# Shaping a nanobody against sigma-70 region 2

A tryptophan stands out on the helical surface of sigma-70 region 2 from Sphingobacterium spiritivorum, with tyrosines and acidic side chains sharing the site. The binder is a nanobody (VHH). Every structure and outcome here is a prediction, and none rests on a binding measurement.

Target sequence: MPKETDYNTLSDQQLMILIGQDDYAGFTALYLRHIQELIQYARRLHTDEEESNDFVQEVFASLWMRRHELNLDTPLAWLYMSVRKQMLHSLRKTKKQRQIH

Starting nanobody: QVQLVESGGGSVQAGGSLRLSCAASGNTSSRFTMGWFRQGPGKEREGVASIALRIGITYYTDSVKGRFTISQDNAKNTIYLQMNSLKPEDTAMYFCAGQRFLFPEGPRAKAYAYWGRGTQVTVSS

A model of the two together, with the target as the first chain:
Amino acid sequence: MPKETDYNTLSDQQLMILIGQDDYAGFTALYLRHIQELIQYARRLHTDEEESNDFVQEVFASLWMRRHELNLDTPLAWLYMSVRKQMLHSLRKTKKQRQIH
Amino acid sequence: QVQLVESGGGSVQAGGSLRLSCAASGNTSSRFTMGWFRQGPGKEREGVASIALRIGITYYTDSVKGRFTISQDNAKNTIYLQMNSLKPEDTAMYFCAGQRFLFPEGPRAKAYAYWGRGTQVTVSS
């Protein structure tokens, strides 16, 4: 029988180590583990449901793209903080655009 | 709403090449994964290739690996399917599809929310 890594038994920290080694299956596991709770969190902070989903997707994309530079003690806390930052960045960008026009 | 328009289909001899294009318009900010599906006569629609746009991760069904290449041009909101070494069994209606989630759930059509009308590819022996 082929050996299979049971990603569901790994901690978030263990998944981040694998992600740093370009393990896309590890990234998939982290994503599926947390995606719904992060979307719900974003929706509580932001009224536009579609934008809330997009913020969360962007955070996961950023985690993957920065996987070789990130050293996260608490990956879930980083994910929540990053969603909040995406929302705040969006609000500042809108305010800045309004001031220019 | 996202609108998807395929182009580049046609007829070729076995061993030939075609390049499909899928241009997206409308609210493209909600487009995180795009893919190509195909449906041959009397068959179910099957996933061919997909790309997670922001991270560049691609998937190919086994029967097209090494022959087909999915790519993107984000400036034009367009994805492509380069099809080389075409075989008669590649004959199908090819559909462009998109979904709102970064991560494709494999070649399952149910995960895709946006669909083009398709472009016919016919490969003669």

Residues are numbered sequentially along each chain, without an antibody numbering scheme. Each round makes substitutions in the template, the best design so far, and is judged against it.

## Round 1: L53T, F103L, A111E

In the binder, CDR3 residue F103 rests against target Y24, T28 and Y31, while L53 and A111 make no lasting contact. What happens when all three change?

Result: The calculation strongly favors this design, and it becomes the template. None of the new side chains holds a contact, but binder S30 gains a hydrogen bond to target D54, F32 reaches target E58, and I55 reaches target Y24. The gain may come from this resettling, though no single substitution can be credited.

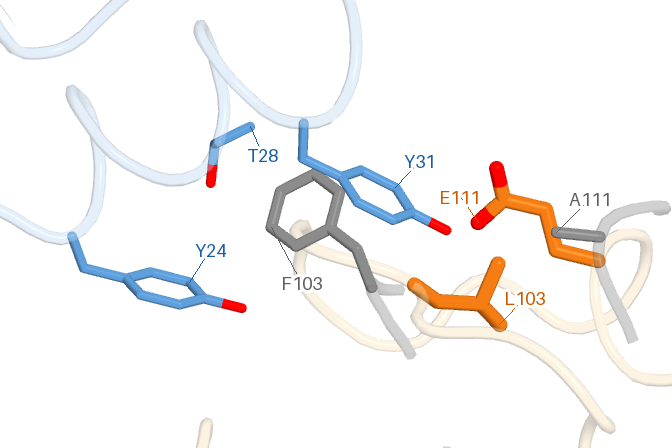
F103L and A111E with target Y24, T28 and Y31; old side chains are gray, new ones orange and target residues blue. Only one of the repeated predictions is pictured each time, with dashes for its possible hydrogen bonds; a bond that most other predictions lack is treated as absent in the text.

## Round 2: F101Y, P104F, K110E

Binder F101 touches target Q57, P104 touches target T28, and K110 has no regular partner. How do larger rings and a charge reversal fare?

Result: Computed binding goes down, so the template stays. Y101 keeps target Q57 and F104 spreads across target Y24, F27, T28 and Y31, but binder L102 loses its backbone hydrogen bond to target Y31. The rigid proline may help shape CDR3 for that bond.

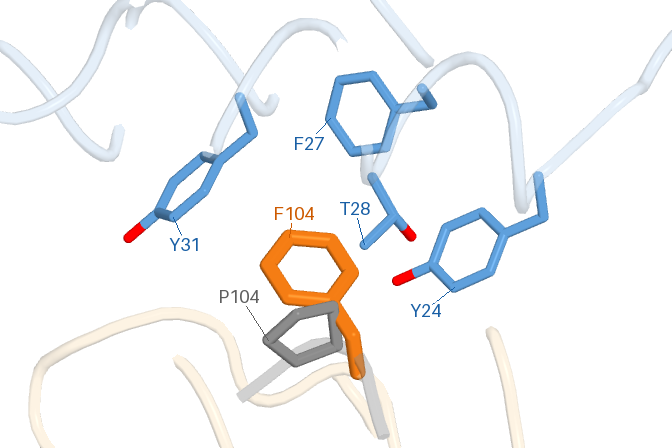
P104F with target Y24, F27, T28 and Y31.

## Round 3: F32Y, L102Y

In CDR1, F32 lies against target D54, Q57 and E58. Binder L102 meets target F27 and Y31, its backbone bonding to Y31 and Q57. What does tyrosine do at both positions?

Result: The pair is predicted to be deleterious and is dropped. Y32 adds hydrogen bonds to target E58 and the D54 backbone, and Y102 adds one to target T28, while binder I55 loses target Y24. The new bonds may not repay the cost of stripping water from polar groups.

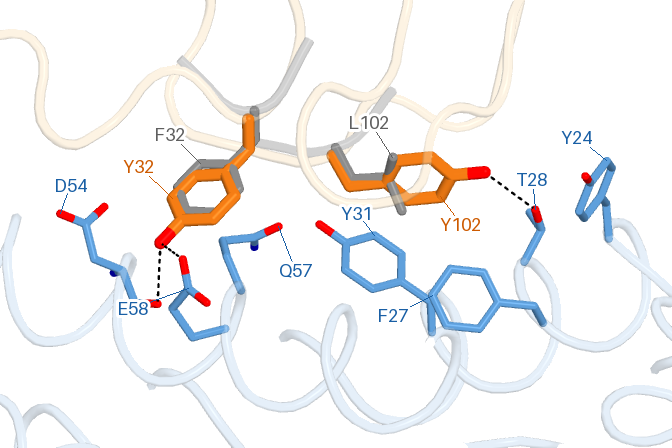
L102Y and F32Y with target Y24, F27, T28, Y31, D54, Q57 and E58.

## Round 4: F32K, R54N

In CDR2, R54 forms a salt bridge with target E58 and touches target A61. What if it becomes asparagine while F32, beside target D54, Q57 and E58, takes a positive charge?

Result: Computed binding falls sharply, and the template stands. K32 bridges to target E58, but N54 only grazes the target and binder S30 loses its hydrogen bond. A relocated charge apparently cannot replace the ring and arginine together.

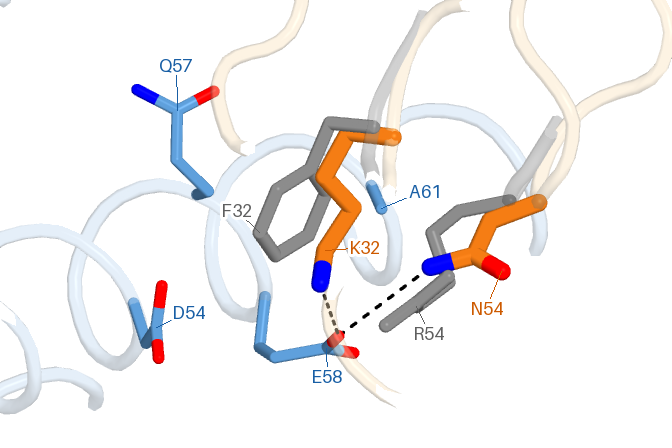
F32K and R54N with target D54, Q57, E58 and A61.

## Round 5: R54S, F101Y

Binder R54 pairs with target E58, and F101 meets target Q57. How do serine and tyrosine compare?

Result: They are strongly disfavored by the calculation and set aside. Both make only glancing contact, and binder F32 slips off target D54 and Q57. Serine is too short and uncharged to replace the salt bridge, a likely part of the loss.

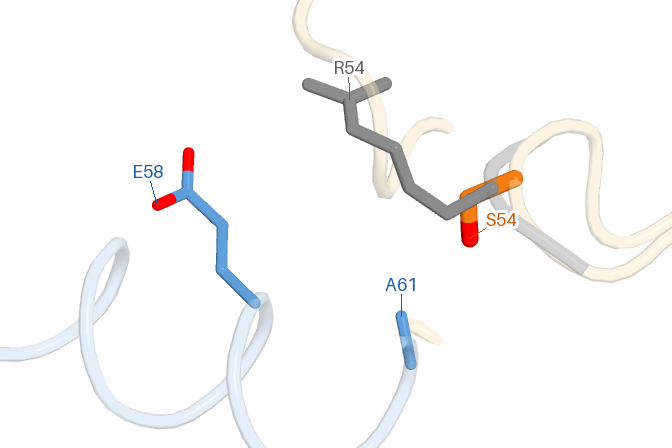
R54S with target E58 and A61.

## Round 6: F101H, P104L

Binder F101 and P104 touch target Q57 and T28, respectively. What follows from histidine and leucine here?

Result: A large predicted loss leaves the template in place. H101 keeps target Q57 and L104 meets target F27 and Y31, but the pose shifts. Binder R31 gains a salt bridge to target D54 as S30 and F32 let go of it, suggesting that CDR3 changes can unsettle CDR1.

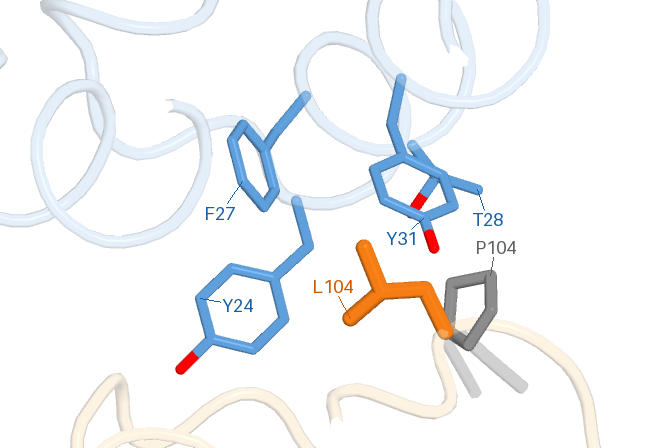
P104L with target Y24, F27, T28 and Y31.

## Round 7: I55A, I57L

In CDR2, I55 nestles among target Y24, A61, W64 and M65, and I57 touches target Y24 and W64. What comes of shrinking one and reshaping the other?

Result: The calculation strongly disfavors the pair, which is discarded. No reliable binding geometry emerges. Alanine probably leaves too little side chain to cover this hydrophobic patch.

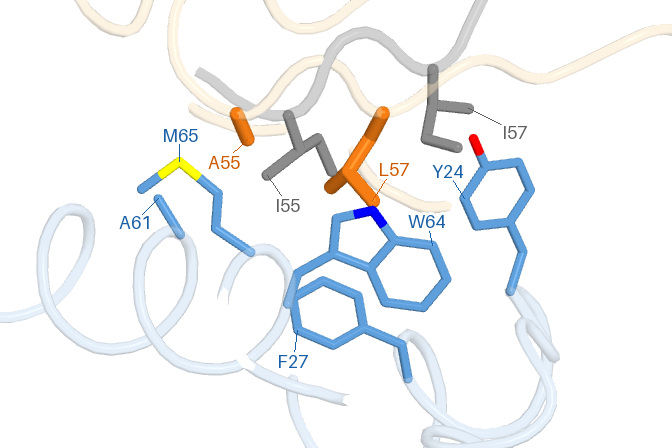
I55A and I57L with target Y24, F27, A61, W64 and M65.

## Round 8: Q99A, L102F, P104L

Binder Q99 has no lasting contact, L102 leans on target F27 and Y31, and P104 meets target T28. How does a more hydrophobic CDR3 fare?

Result: Computed binding drops steeply, and the template is kept. F102 retains both backbone bonds but leaves target F27, which L104 now touches. Binder S30 loses target D54 and I55 loses target Y24, so the added bulk may disturb the other loops.

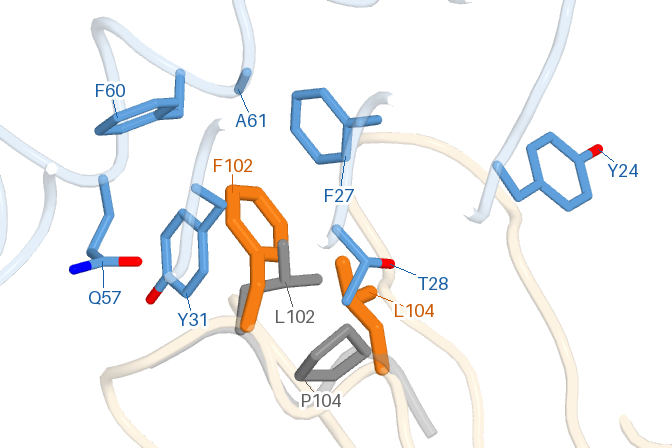
L102F and P104L with target Y24, F27, T28, Y31, Q57, F60 and A61.

## Round 9: F32E, L102F

What happens when binder F32, beside target D54, Q57 and E58, turns acidic, and L102, against target F27 and Y31, turns aromatic?

Result: The combination is predicted to be highly deleterious and goes no further. E32 sits close to target D54, where like charges probably repel. F102 reaches target Y24 but loses the backbone bond to target Q57.

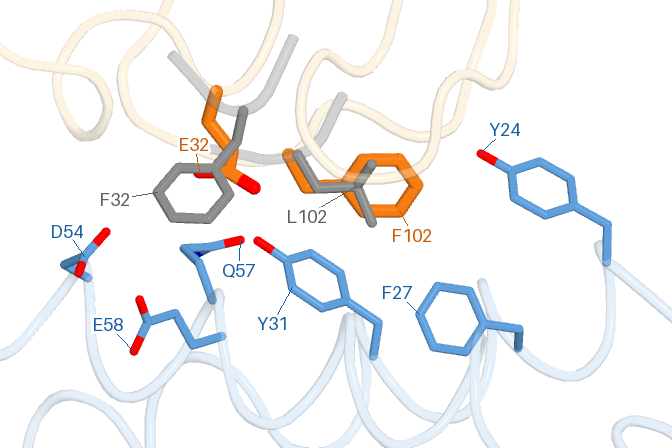
L102F and F32E with target Y24, F27, Y31, D54, Q57 and E58.

## Round 10: I55N, I57V

Binder I55 and I57 both cover target Y24 and W64. How do a polar amide and a shorter branched side chain compare?

Result: Computed binding is far weaker, so the template remains. The complex cannot be placed with confidence. Asparagine is plausibly a poor match for this largely nonpolar surface, although valine may contribute.

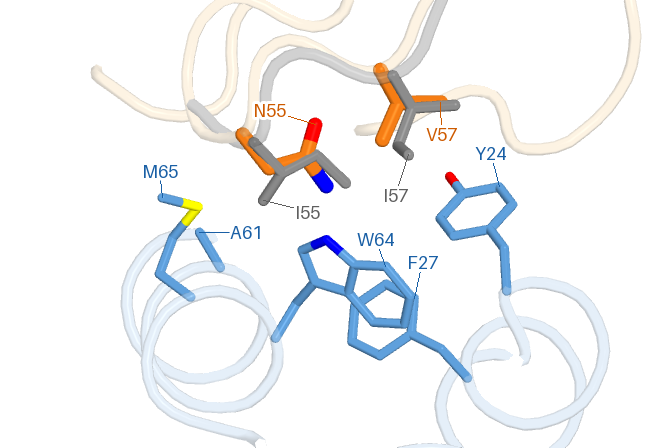
I55N and I57V, laid onto the template's pose, with target Y24, F27, A61, W64 and M65.

## Round 11: R54F, F101R

Binder R54 contacts target E58 and A61, and F101 contacts target Q57. What if arginine and phenylalanine trade places?

Result: The swap is heavily disfavored by the calculation and is not kept. F54 touches only target A61, which binder I55 loses, and R101 meets target Q57 without forming a salt bridge. Losing the charge partner of target E58 is a likely cost.

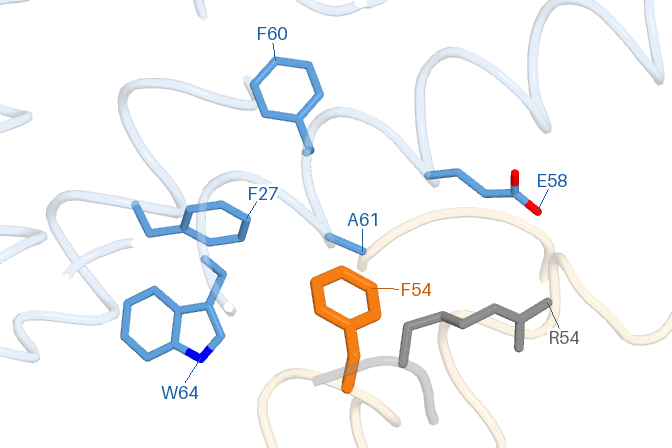
R54F with target F27, E58, F60, A61 and W64.

## Round 12: F101Y, P104F, R108V

Binder F101 meets target Q57, P104 meets target T28, and R108 has no regular partner. How do the rings from round 2 fare alongside R108V?

Result: Computed binding goes down sharply, and the template holds. F104 again covers the target's aromatic residues while binder L102 loses its bond to target Y31, and F32 also leaves target D54. Broader contact at 104 seems to come at the expense of loop fit.

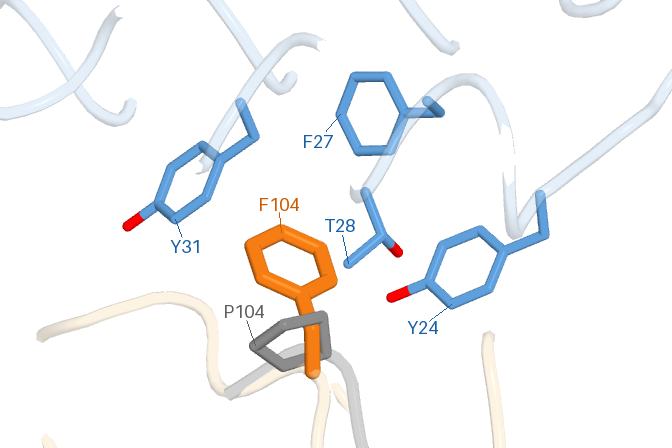
P104F with target Y24, F27, T28 and Y31.

## Round 13: I55T, R100K

Binder I55 sits in the patch around target W64, and CDR3 residue R100 forms salt bridges with target E50 and D54. What do threonine and lysine do?

Result: They are predicted to be very deleterious and are dropped. The nanobody adopts a different pose, with T55 lacking stable contact and K100 bridging target D54 and E58. A weakened hydrophobic anchor, a changed charge geometry, or both could be responsible.

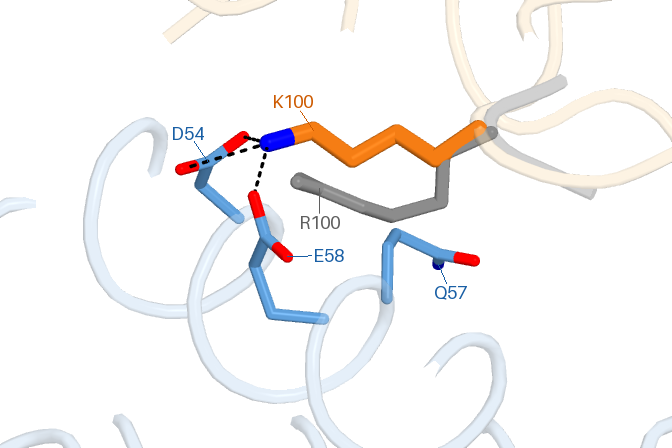
R100K with target D54, Q57 and E58, the old binder laid onto the new pose.

## Round 14: S29H, P107L

Neither S29 in CDR1 nor P107 in CDR3 keeps a contact with the target. What does changing them do?

Result: The pair is predicted to be beneficial and becomes the template. Neither new residue engages the target, though binder Y59 now touches target Y24. The contacts do not clearly explain the gain, which may reflect altered loop shape.

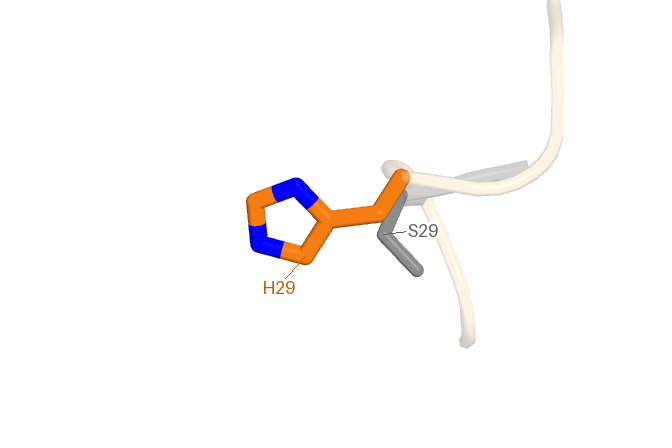
S29H, with no target residue near enough to draw.

## Round 15: F32S, R54N, I55L

Binder F32 lies along target D54, Q57 and E58, R54 pairs with target E58, and I55 contacts target Y24, A61, W64 and M65. How do two smaller polar residues and a leucine fare?

Result: The calculation strongly disfavors them, leaving the template unchanged. S32 and N54 merely brush the target, while L55 keeps the patch except for target M65. The lost ring contacts and salt bridge probably matter most.

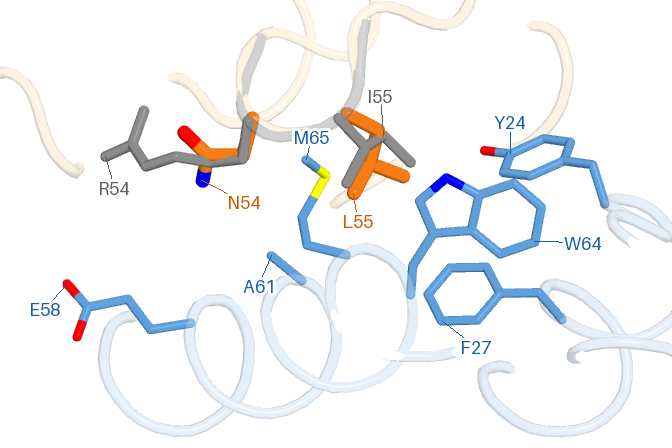
I55L and R54N with target Y24, F27, E58, A61, W64 and M65.

## Round 16: F32L, F101Y

Binder F32 and F101 both touch target Q57, and F32 also covers target D54 and E58. What do leucine and tyrosine change?

Result: Computed binding declines greatly, and the pair is set aside. Y101 keeps target Q57, but binder L32 holds no contact and S30 loses its hydrogen bond. Leucine may lack the reach and flat face of the ring.

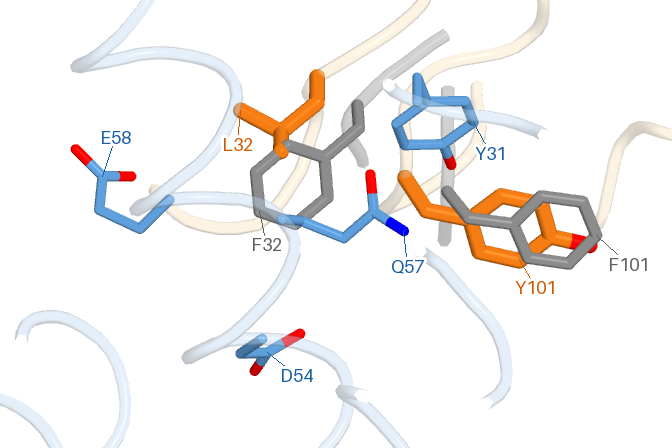
F101Y and F32L with target Y31, D54, Q57 and E58.

## Round 17: F32L, F101H

With the same two binder rings beside target Q57, what if F32L is paired with histidine at 101?

Result: Another large predicted loss leaves the template as it is. H101 keeps target Q57, while binder L32 and S30 lose their hold as before. The repetition points toward F32L, though it is never tested alone.

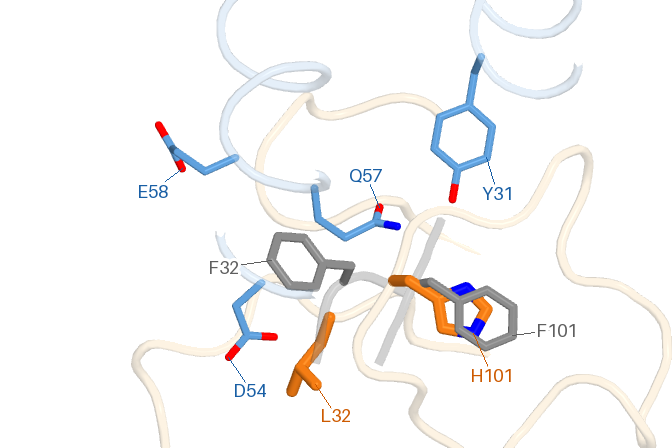
F32L and F101H with target Y31, D54, Q57 and E58.

## Round 18: R54Y, Y59L

In CDR2, R54 bridges to target E58 and Y59 touches target Y24. How do tyrosine and leucine serve in their places?

Result: The pair is strongly disfavored by the calculation and discarded. L59 keeps target Y24, but Y54 only skims target M65 and the pose shifts. Binder R31 takes over target E58 while F32 leaves target D54 and Q57, suggesting that R54 helps position the nanobody.

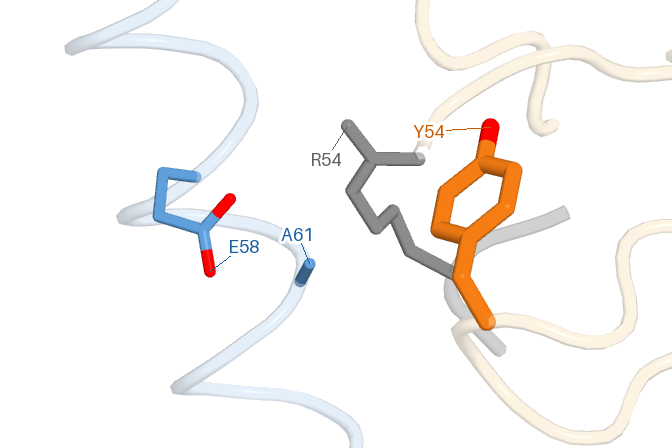
R54Y with target E58 and A61.

## Round 19: S30Y, F32L, R54K

Binder S30 hydrogen-bonds to target D54, F32 covers target D54, Q57 and E58, and R54 meets target E58 and A61. What happens when all three change, with the positive charge preserved?

Result: Computed binding falls a long way, and the template is retained. K54 keeps the salt bridge but loses target A61, Y30 touches target D54 without a hydrogen bond, and binder L32 meets only target Q57. Keeping the charge is apparently not enough when these surrounding contacts erode.

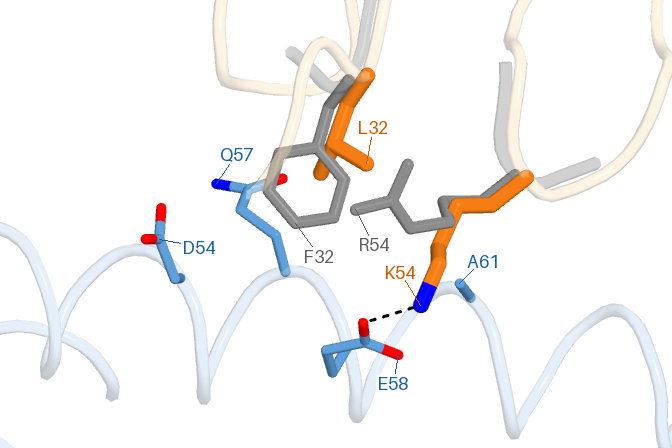
R54K and F32L with target D54, Q57, E58 and A61.

## The resulting design

The best design comes from round 14 and carries S29H, L53T, F103L, P107L and A111E. The calculation favors it strongly over the start and models its interface with confidence.

Final nanobody: QVQLVESGGGSVQAGGSLRLSCAASGNTHSRFTMGWFRQGPGKEREGVASIATRIGITYYTDSVKGRFTISQDNAKNTIYLQMNSLKPEDTAMYFCAGQRFLLPEGLRAKEYAYWGRGTQVTVSS

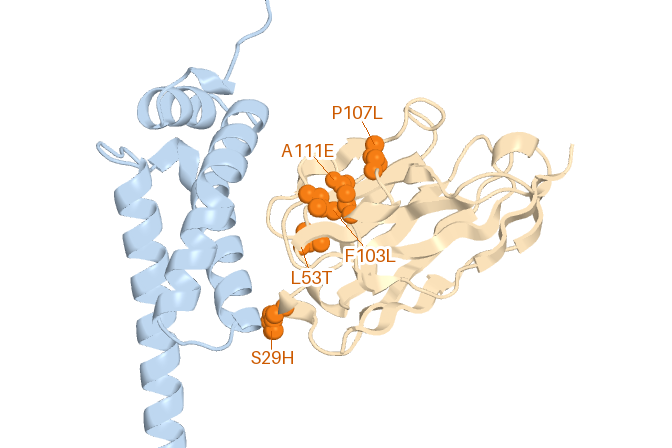
The whole final complex, with the target pale blue, the binder pale orange and side chains that differ from the start as orange spheres.

## What this target wants from a binder

Substitutions always come in groups here, so preferences at single positions are inferences. For the hydrophobic patch of target Y24, A61, W64 and M65, the predictions favor isoleucine at binder position 55, with I57 and Y59 also covering target Y24.

The acidic surface is best matched by binder R54 against target E58 and R100 against target E50 and D54. Between them, the predictions favor phenylalanines at 32 and 101 beside target Q57, and a small hydrogen-bonding serine at 30 for target D54.

In CDR3, they favor L102 against target F27 and Y31, its backbone bonding to target Y31 and Q57, and a compact P104 against target T28 and L32. The predicted gains come from changing residues that end up without lasting target contact.

The predictions argue against a small or polar residue at binder position 55, an uncharged one at 54, an acid or a lost ring at 32, and extra bulk at 102 or 104, even when that bulk adds contacts.